The binder covers a stretch of β-sheet on a dynein light chain from Benincaseae, including an exposed strand edge, the loops at its ends and part of a neighboring helix. It is a 66-residue minibinder. All structures and binding outcomes here are computational estimates, and none has been measured.

Target sequence: MNLESRRTTNHPPPSIVKTESTDDRKPSSPSPLSKKIVIKSADMFTDMQKEAIDAAIAAFEKHSVEKDIAEQIKKEFDKNHGPTWHCIVGRNFGSYVTHETNHFVYFYLDQKAILLFKSG

Starting binder sequence: GRIYELVIYIYRDEDDEEFEDWLEHVREVLLEALRSLRRRRRRRRRVPLPVPGPPGVVFRFTYEDQ

Structure prediction before any mutation:
Amino acid sequence: MNLESRRTTNHPPPSIVKTESTDDRKPSSPSPLSKKIVIKSADMFTDMQKEAIDAAIAAFEKHSVEKDIAEQIKKEFDKNHGPTWHCIVGRNFGSYVTHETNHFVYFYLDQKAILLFKSG
Amino acid sequence: GRIYELVIYIYRDEDDEEFEDWLEHVREVLLEALRSLRRRRRRRRRVPLPVPGPPGVVFRFTYEDQ
Repeated sequence: MNLESRRTTNHPPPSIVKTESTDDRKPSSPSPLSKKIVIKSADMFTDMQKEAIDAAIAAFEKHSVEKDIAEQIKKEFDKNHGPTWHCIVGRNFGSYVTHETNHFVYFYLDQKAILLFKSG
Repeated sequence: GRIYELVIYIYRDEDDEEFEDWLEHVREVLLEALRSLRRRRRRRRRVPLPVPGPPGVVFRFTYEDQ
């Protein structure tokens, strides 16, 4: 049971300027041009999360069918990190999956959700 | 034995002509994930990813090891 509800209280900027620099210290994820990336849930080191995002971007550039996109991402991760990875790409789904520790990420790239996890 | 779960909550999109084909693809991914779980057993964390609203389809596959 995980009760750690993360309060993402972005502090509203005060009208008189809050010198706390509350947002300056947190680099937002880089957004190359028009792509929007939102990581919703992760159990994965940040370098591997970036790798997953990059793999997804590349797969969306090559394929239009979500099945083919997911298959490319999964195959790349099987090759680079060992089997067995599973990937689902779609719009409206949630998940509750058993995965290896440090090998799970669920994120959005624009309006598409990507689930990527290692199992087995 | 331990129980491992693979659950996907899917919200039906009646306006999407490709929705049923996508469902079949999801089912195939989960069946393959079940096969990889059966090949080896490991303790894992489960991370719930709820989405708003009641789901229209739920795929739930379980595996219990020895």

At the start, the binder's first strand pairs with the target backbone between Asn92 and Thr98. Its helix crosses the target's His86, Ile88 and Phe117, and a long, arginine-rich loop runs back past His99 and Phe104. Each candidate carries replacements in the binder and is compared with the working design, the best so far.

## Candidate 1

Ala33 changes to Glu, Arg46 to Met and Val47 to Ala. Ala33 sits against the target's His86 and Phe117, Arg46 against Tyr96 and Thr98, and Val47 against His99 and Phe104. The calculation strongly disfavors the set, and no reliable bound arrangement emerges. Crowding a charged glutamate into alanine's small space is a plausible cause, but the loop replacements could also contribute.

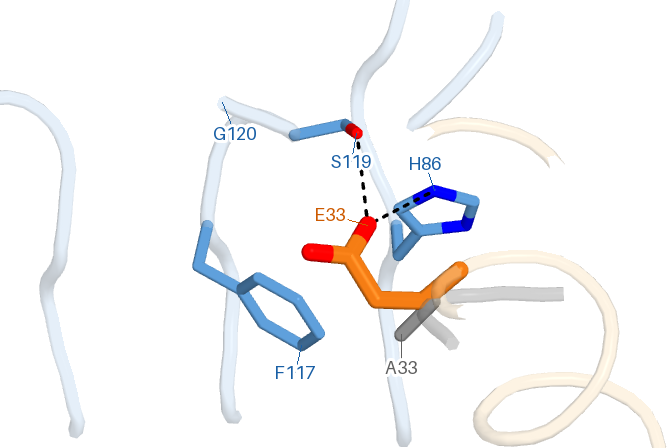
Ala33 to Glu near His86, Phe117 and Ser119, with the old side chain gray, the new one orange and target residues blue. Throughout, dashed lines are the polar contacts of just the one model drawn; some don't hold up in repeat predictions, and the text doesn't count them.

## Candidate 2

Val47, the loop residue against the target's His99 and Phe104, goes to Thr. This is favored by the calculation and becomes the working design. Thr47 only grazes Tyr96 and His99. A similarly sized but more polar side chain may suit a partly exposed position, although the contacts do not explain the gain.

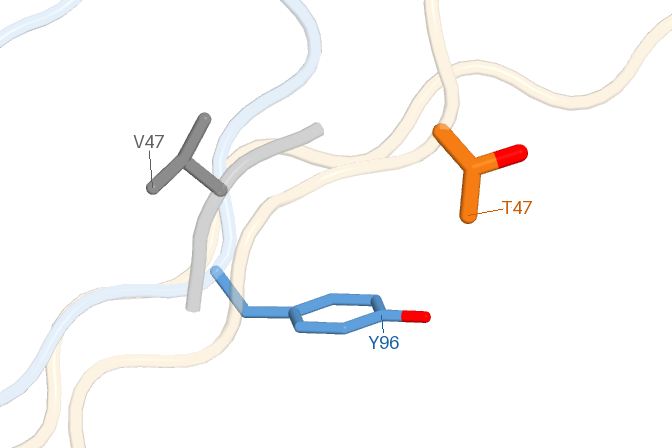
Val47 to Thr beside the target's Tyr96.

## Candidate 3

Three loop replacements come together: Arg45 to Thr, Thr47 to Met and Leu49 to Ile. Arg45 touches the target's Thr98 and His99, Thr47 brushes Tyr96 and His99, and Leu49 meets Asp43, His99 and Phe104. The calculation favors the combination, so all three carry forward.

The binder shifts. Thr45 adds Glu100 to its partners, Met47 skims His99, and Ile49 keeps His99 and Phe104. Branching near the backbone in Thr and Ile may steady an extended loop, but no replacement can be credited individually.

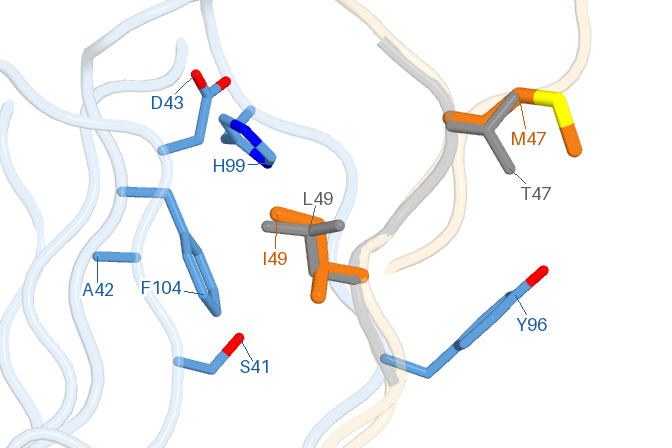
Leu49 to Ile and Thr47 to Met near the target's Asp43, Tyr96, His99 and Phe104.

## Candidate 4

Leu37 changes to His, Arg40 to Met and Met47 to Phe. Leu37 rests on the target's Ser119, Arg40 touches Gly120 and forms a salt bridge with Glu100, and Met47 skims His99. This candidate is heavily disfavored.

His37 hydrogen-bonds to the Gly120 backbone, Met40 meets Ser119, and Phe47 reaches Ser41 and Phe104. However, the binder moves, and its Arg44 loses backbone hydrogen bonding with the target's Thr101. The new contacts may come at the expense of the loop's seating.

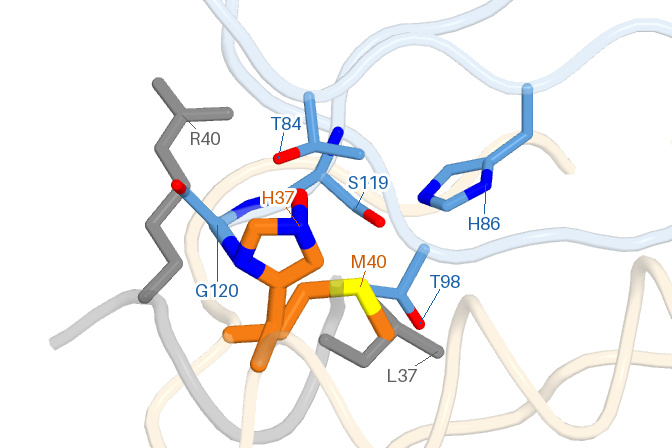
Arg40 to Met and Leu37 to His near the target's His86, Ser119 and Gly120.

## Candidate 5

Arg46 goes to Gln and Met47 to Thr. Arg46 has a salt bridge with the target's Asp43 and a backbone hydrogen bond with His99, which Met47 lightly touches. The pair is disfavored by the calculation.

In a shifted pose, Gln46 hydrogen-bonds to Tyr96 and Thr98, and Thr47 to His99. Neutral glutamine cannot replace the charge pairing with Asp43, which may explain the decline, along with the binder's Arg44 leaving Thr101.

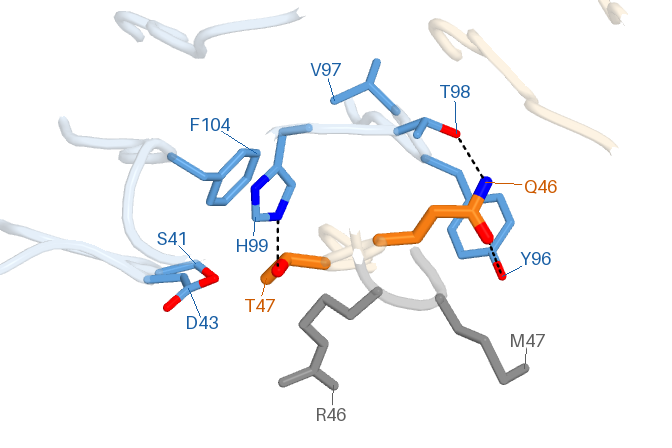
Arg46 to Gln and Met47 to Thr near the target's Asp43, Tyr96, Thr98 and His99.

## Candidate 6

His25, a helix residue leaning on the target's Lys67, becomes Trp. The calculation is essentially indifferent, and His25 stays. The larger ring also reaches Ala70 and Ile88, while the binder's Trp22 gains a hydrogen bond to Glu66. There is apparently room here, but filling it brings no predicted benefit.

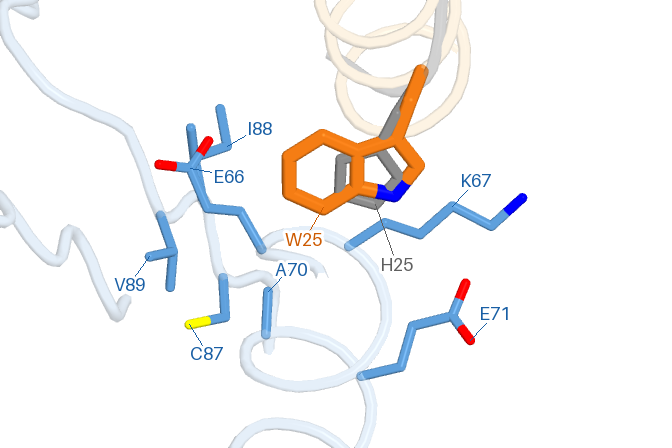
His25 to Trp among the target's Glu66, Lys67, Ala70 and Ile88.

## Candidate 7

The replacement is Arg40 to Ser, just beyond the helix, where arginine pairs with the target's Glu100 and touches Gly120. The result is about level, so Arg40 remains. Serine keeps only the Gly120 contact. The salt bridge seems dispensable, perhaps because water competes for these charges, and its loss alone is unlikely to explain candidate 4.

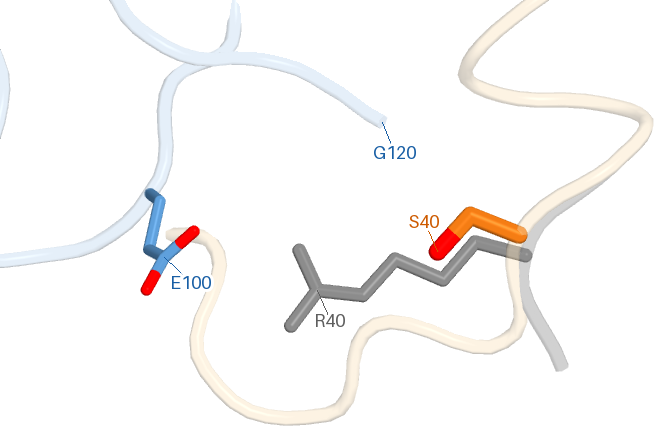
Arg40 to Ser with the target's Glu100 and Gly120.

## Candidate 8

Leu6 changes to Gln and Pro48 to Trp. From the first strand, Leu6 contacts the target's Val97 and Phe117, while Pro48 lies on Tyr96 and Val97. The calculation disfavors this by a wide margin.

Gln6 hydrogen-bonds to the Thr98 backbone but loses Phe117, Trp48 keeps only Tyr96, and the binder shifts. A polar amide probably suits this hydrophobic patch poorly, and removing proline may also loosen the loop.

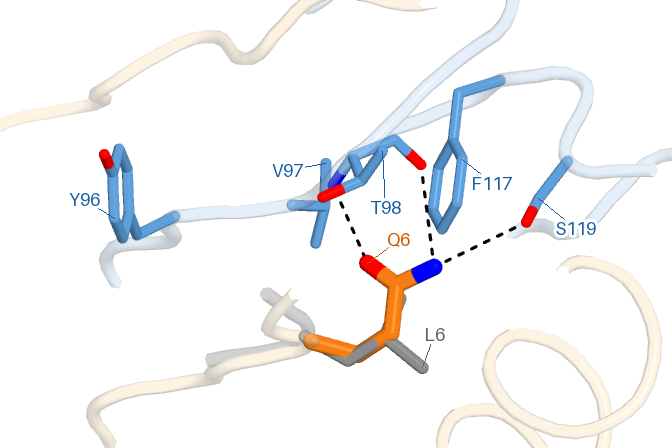
Leu6 to Gln near the target's Val97, Thr98 and Phe117.

## Candidate 9

Glu5 goes to Arg. This strand residue touches the target's Tyr96 and pairs through its backbone with Thr98. The charge reversal is disfavored. Arg5 retains those contacts, while the binder's Arg43 gains Glu100 and Arg46 stops nestling against His99. Added positive charge may disturb the arginine-rich loop, though the contacts leave the cause uncertain.

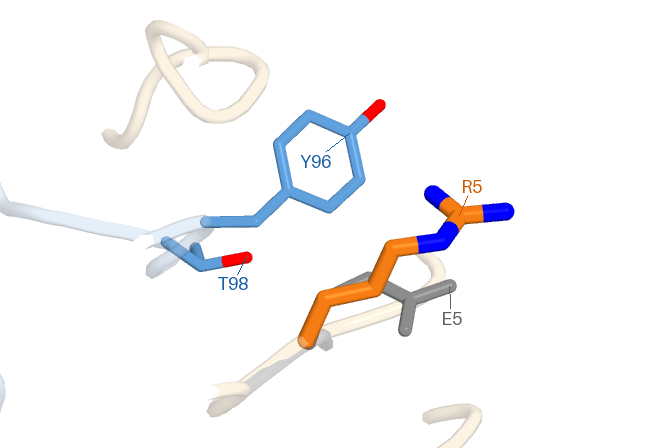
Glu5 to Arg beside the target's Tyr96 and Thr98.

## Candidate 10

Met47 changes to Thr and Phe59 to Leu. Met47 only skims the target's His99, and Phe59, in the second strand, has no persistent target contact. The calculation favors this candidate, making it the working design.

Thr47 brushes Tyr96 and His99, and Leu59 also makes no lasting contact. The benefit may arise within the binder's own fold, but the interface does not explain it or separate the two replacements.

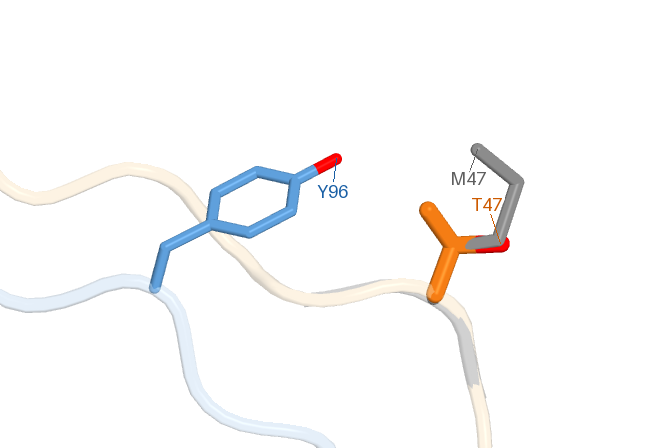
Met47 to Thr near the target's Tyr96.

## Candidate 11

Val51 becomes Lys. This loop valine fits against the target's Gly94, Ser95 and Tyr106, with a backbone hydrogen bond to Ser95. The replacement is strongly disfavored by the calculation.

Lys51 holds no steady contact, the binder shifts, and its Arg44 and Thr45 lose Thr101 and Thr98, respectively. Valine likely anchors the loop in a compact site that a long, charged side chain cannot occupy.

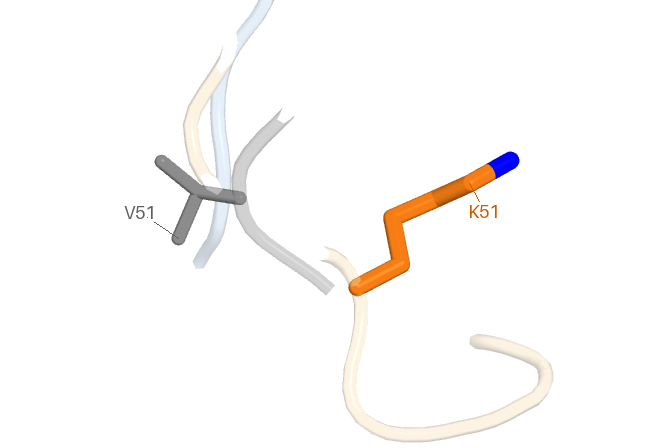
Val51 to Lys, with the old binder overlaid on the new pose and no target residue near enough to draw.

## Candidate 12

His25 to Trp is tried on the current working design, where histidine still touches the target's Lys67. The calculation shows no clear preference, and His25 is retained. Trp25 again adds Ala70 and Ile88, reinforcing the impression that this site tolerates bulk without rewarding it.

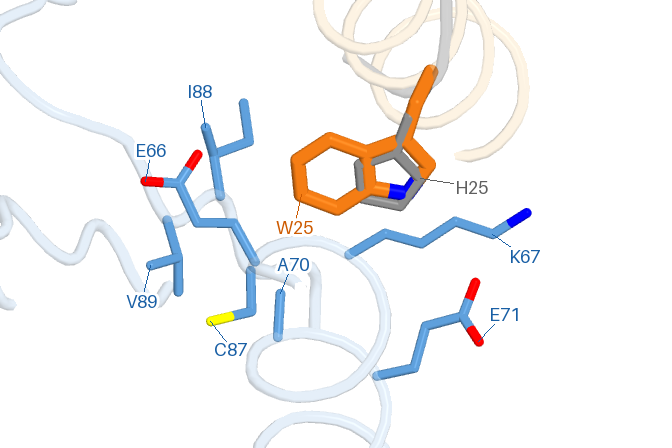
His25 to Trp near the target's Lys67, Ala70 and Ile88.

## Candidate 13

Val7 goes to Ile, His25 to Trp and Val51 to Lys. Val7 pairs with the target's Tyr96, His25 meets Lys67, and Val51 contacts Gly94, Ser95 and Tyr106. Together they are sharply disfavored.

Ile7 preserves the pairing and Trp25 spreads as before. In a shifted pose, Lys51 touches Phe93 and hydrogen-bonds to Asn92 and Tyr108, but leaves valine's site. It is the likeliest cause, given its effect alone.

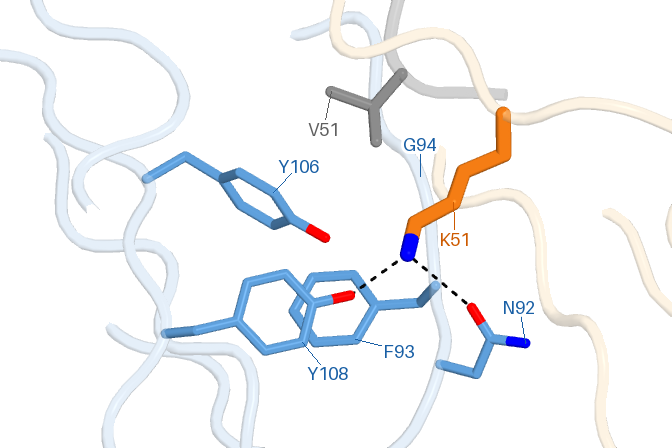
Val51 to Lys near the target's Asn92, Phe93, Tyr106 and Tyr108.

## Candidate 14

Tyr4 changes to Trp, Leu6 to Asn and Pro48 to Lys. Tyr4 touches the target's Thr98, Leu6 touches Val97 and Phe117, and Pro48 spans Tyr96 to Thr98. The calculation comes out heavily against them.

Trp4 keeps Thr98, Asn6 loses Phe117, and Lys48 retains only Tyr96. The binder moves, and its Glu5 loses backbone pairing with Thr98. As in candidate 8, hydrophobic contact and proline's rigidity disappear together, so either could be responsible.

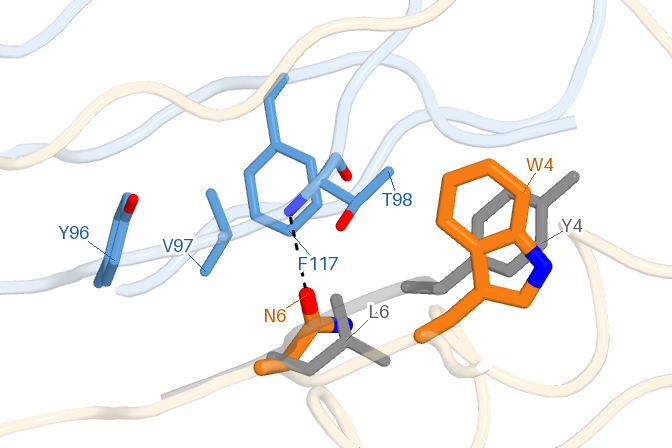
Leu6 to Asn and Tyr4 to Trp near the target's Val97, Thr98 and Phe117.

## Candidate 15

Pro54, lying against the target's Asn92 and Phe93 late in the long loop, becomes Thr. This is disfavored by a large margin. Thr54 makes no lasting contact, and the binder's Asp13 loses its salt bridge with Arg91. Proline probably both shapes the loop and offers a nonpolar ring to Phe93.

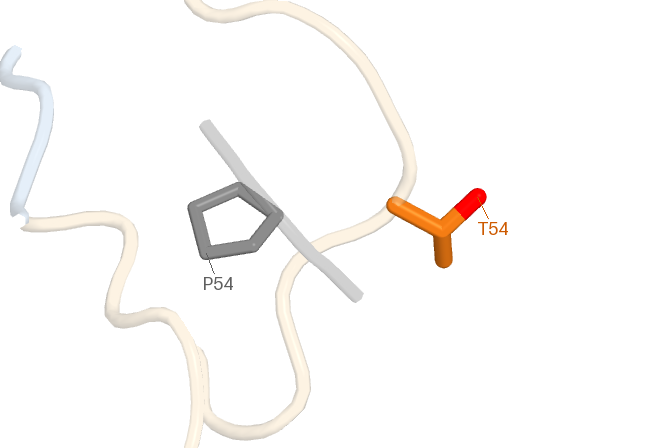
Pro54 to Thr, with no target residue close enough to draw.

## Candidate 16

Arg12 goes to Glu and Arg46 to Gln. Arg12 has no stable target partner, whereas Arg46 engages Asp43 and His99. The calculation strongly disfavors the pair.

Glu12 finds no partner either. Gln46 moves to Tyr96 and Thr98, and the binder's Arg44 separates from Thr101. The resemblance to candidate 5 implicates the loss of Arg46, though Glu12 may add to the cost.

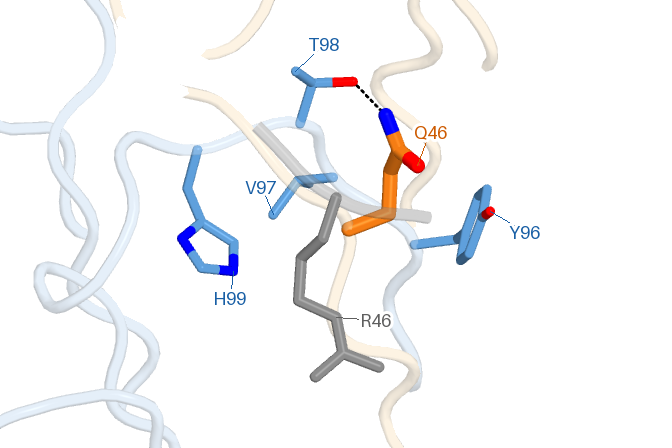
Arg46 to Gln near the target's Tyr96, Thr98 and His99.

## Candidate 17

Thr45 changes to Lys and Val51 to Lys. Thr45 rests against the target's Thr98 and His99, and Val51 against Gly94, Ser95 and Tyr106. This combination is greatly disfavored.

The binder shifts, and Lys45 forms a salt bridge with Asp43 and a backbone hydrogen bond with His99, while Lys51 has no steady contact. The new bonds apparently cannot make up for losing valine.

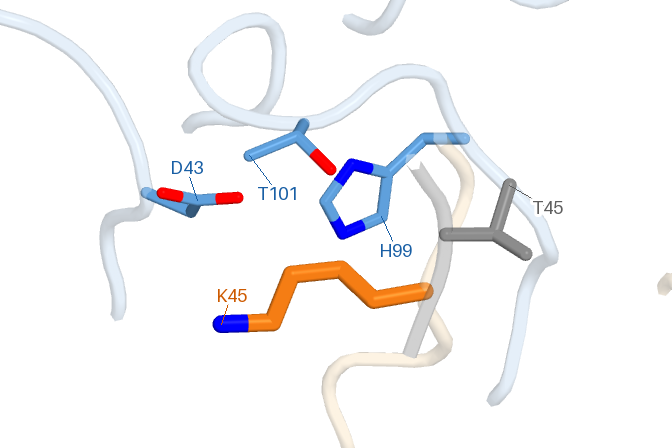
Thr45 to Lys near the target's Asp43, His99 and Thr101.

## Candidate 18

Arg12 goes to Glu, Arg46 to Gln and Pro54 to Lys. Arg12 lacks a steady contact, Arg46 engages the target's Asp43 and His99, and Pro54 meets Asn92 and Phe93. The calculation strongly disfavors the trio.

In the shifted pose, Glu12 gains a salt bridge with Arg91, but the binder's Asp13 loses its own. Gln46 again turns to Tyr96 and Thr98, and Lys54 has no lasting partner. Releasing two loop anchors probably outweighs the new pairing.

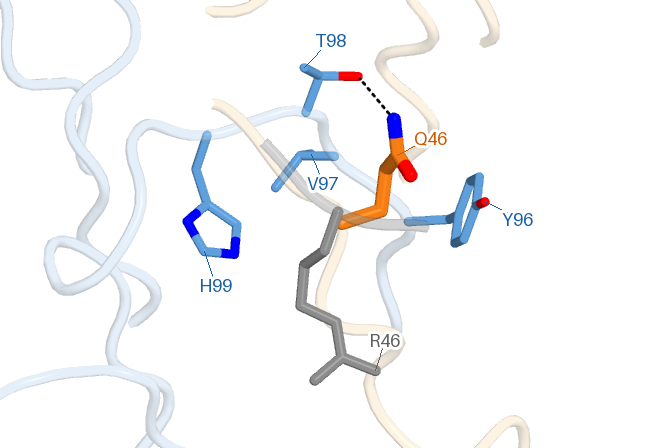
Arg46 to Gln alongside the target's Tyr96, Val97, Thr98 and His99.

## What the predictions favor

Candidate 10 is the best overall, strongly favored over the start and with a confidently predicted interface. Its net replacements are Arg45 to Thr, Val47 to Thr, Leu49 to Ile and Phe59 to Leu.

Final binder sequence: GRIYELVIYIYRDEDDEEFEDWLEHVREVLLEALRSLRRRRRRRTRTPIPVPGPPGVVLRFTYEDQ

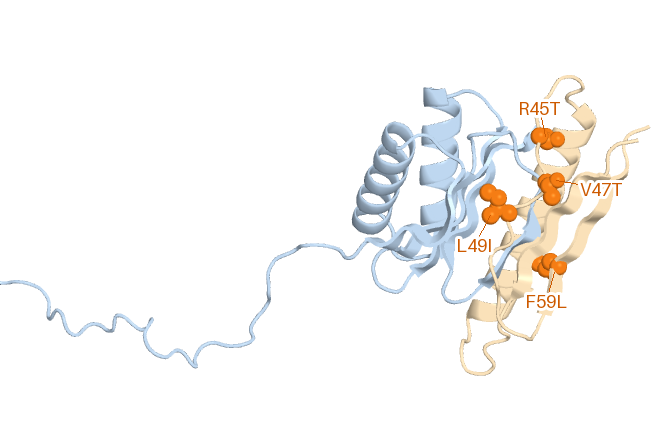
The final complex, with the target pale blue, the binder pale orange and side chains differing from the start as orange spheres.

The modelled interface rests on backbone pairing from binder residues 5, 7, 9 and 11 to the target's Thr98, Tyr96, Gly94 and Asn92. Hydrophobic binder side chains support it, with Leu6 on Val97 and Phe117, and Ile8, Trp22, Val26 and Val29 around Ile88 and Phe93.

In the binder's long loop, the predictions favor compact, nonpolar Val51 by the target's Tyr106 and Pro54 by Phe93. They also support a positive Arg46 facing Asp43 and small, polar Thr47, in a loop that keeps Pro48 on Tyr96, Ile49 on Phe104 and the Arg44 backbone bonded to Thr101. Binder positions 25 and 40 tolerate the alternatives tried.

The clearest replacements to avoid are Lys at binder position 51, Thr at 54 and, less severely, Arg at 5. Polar residues at 6, Glu at 33, Gln at 46 and loss of Pro48 are suspect, though tested only in combinations. Overall, the predictions favor keeping the strand paired and the loop seated over adding individual contacts.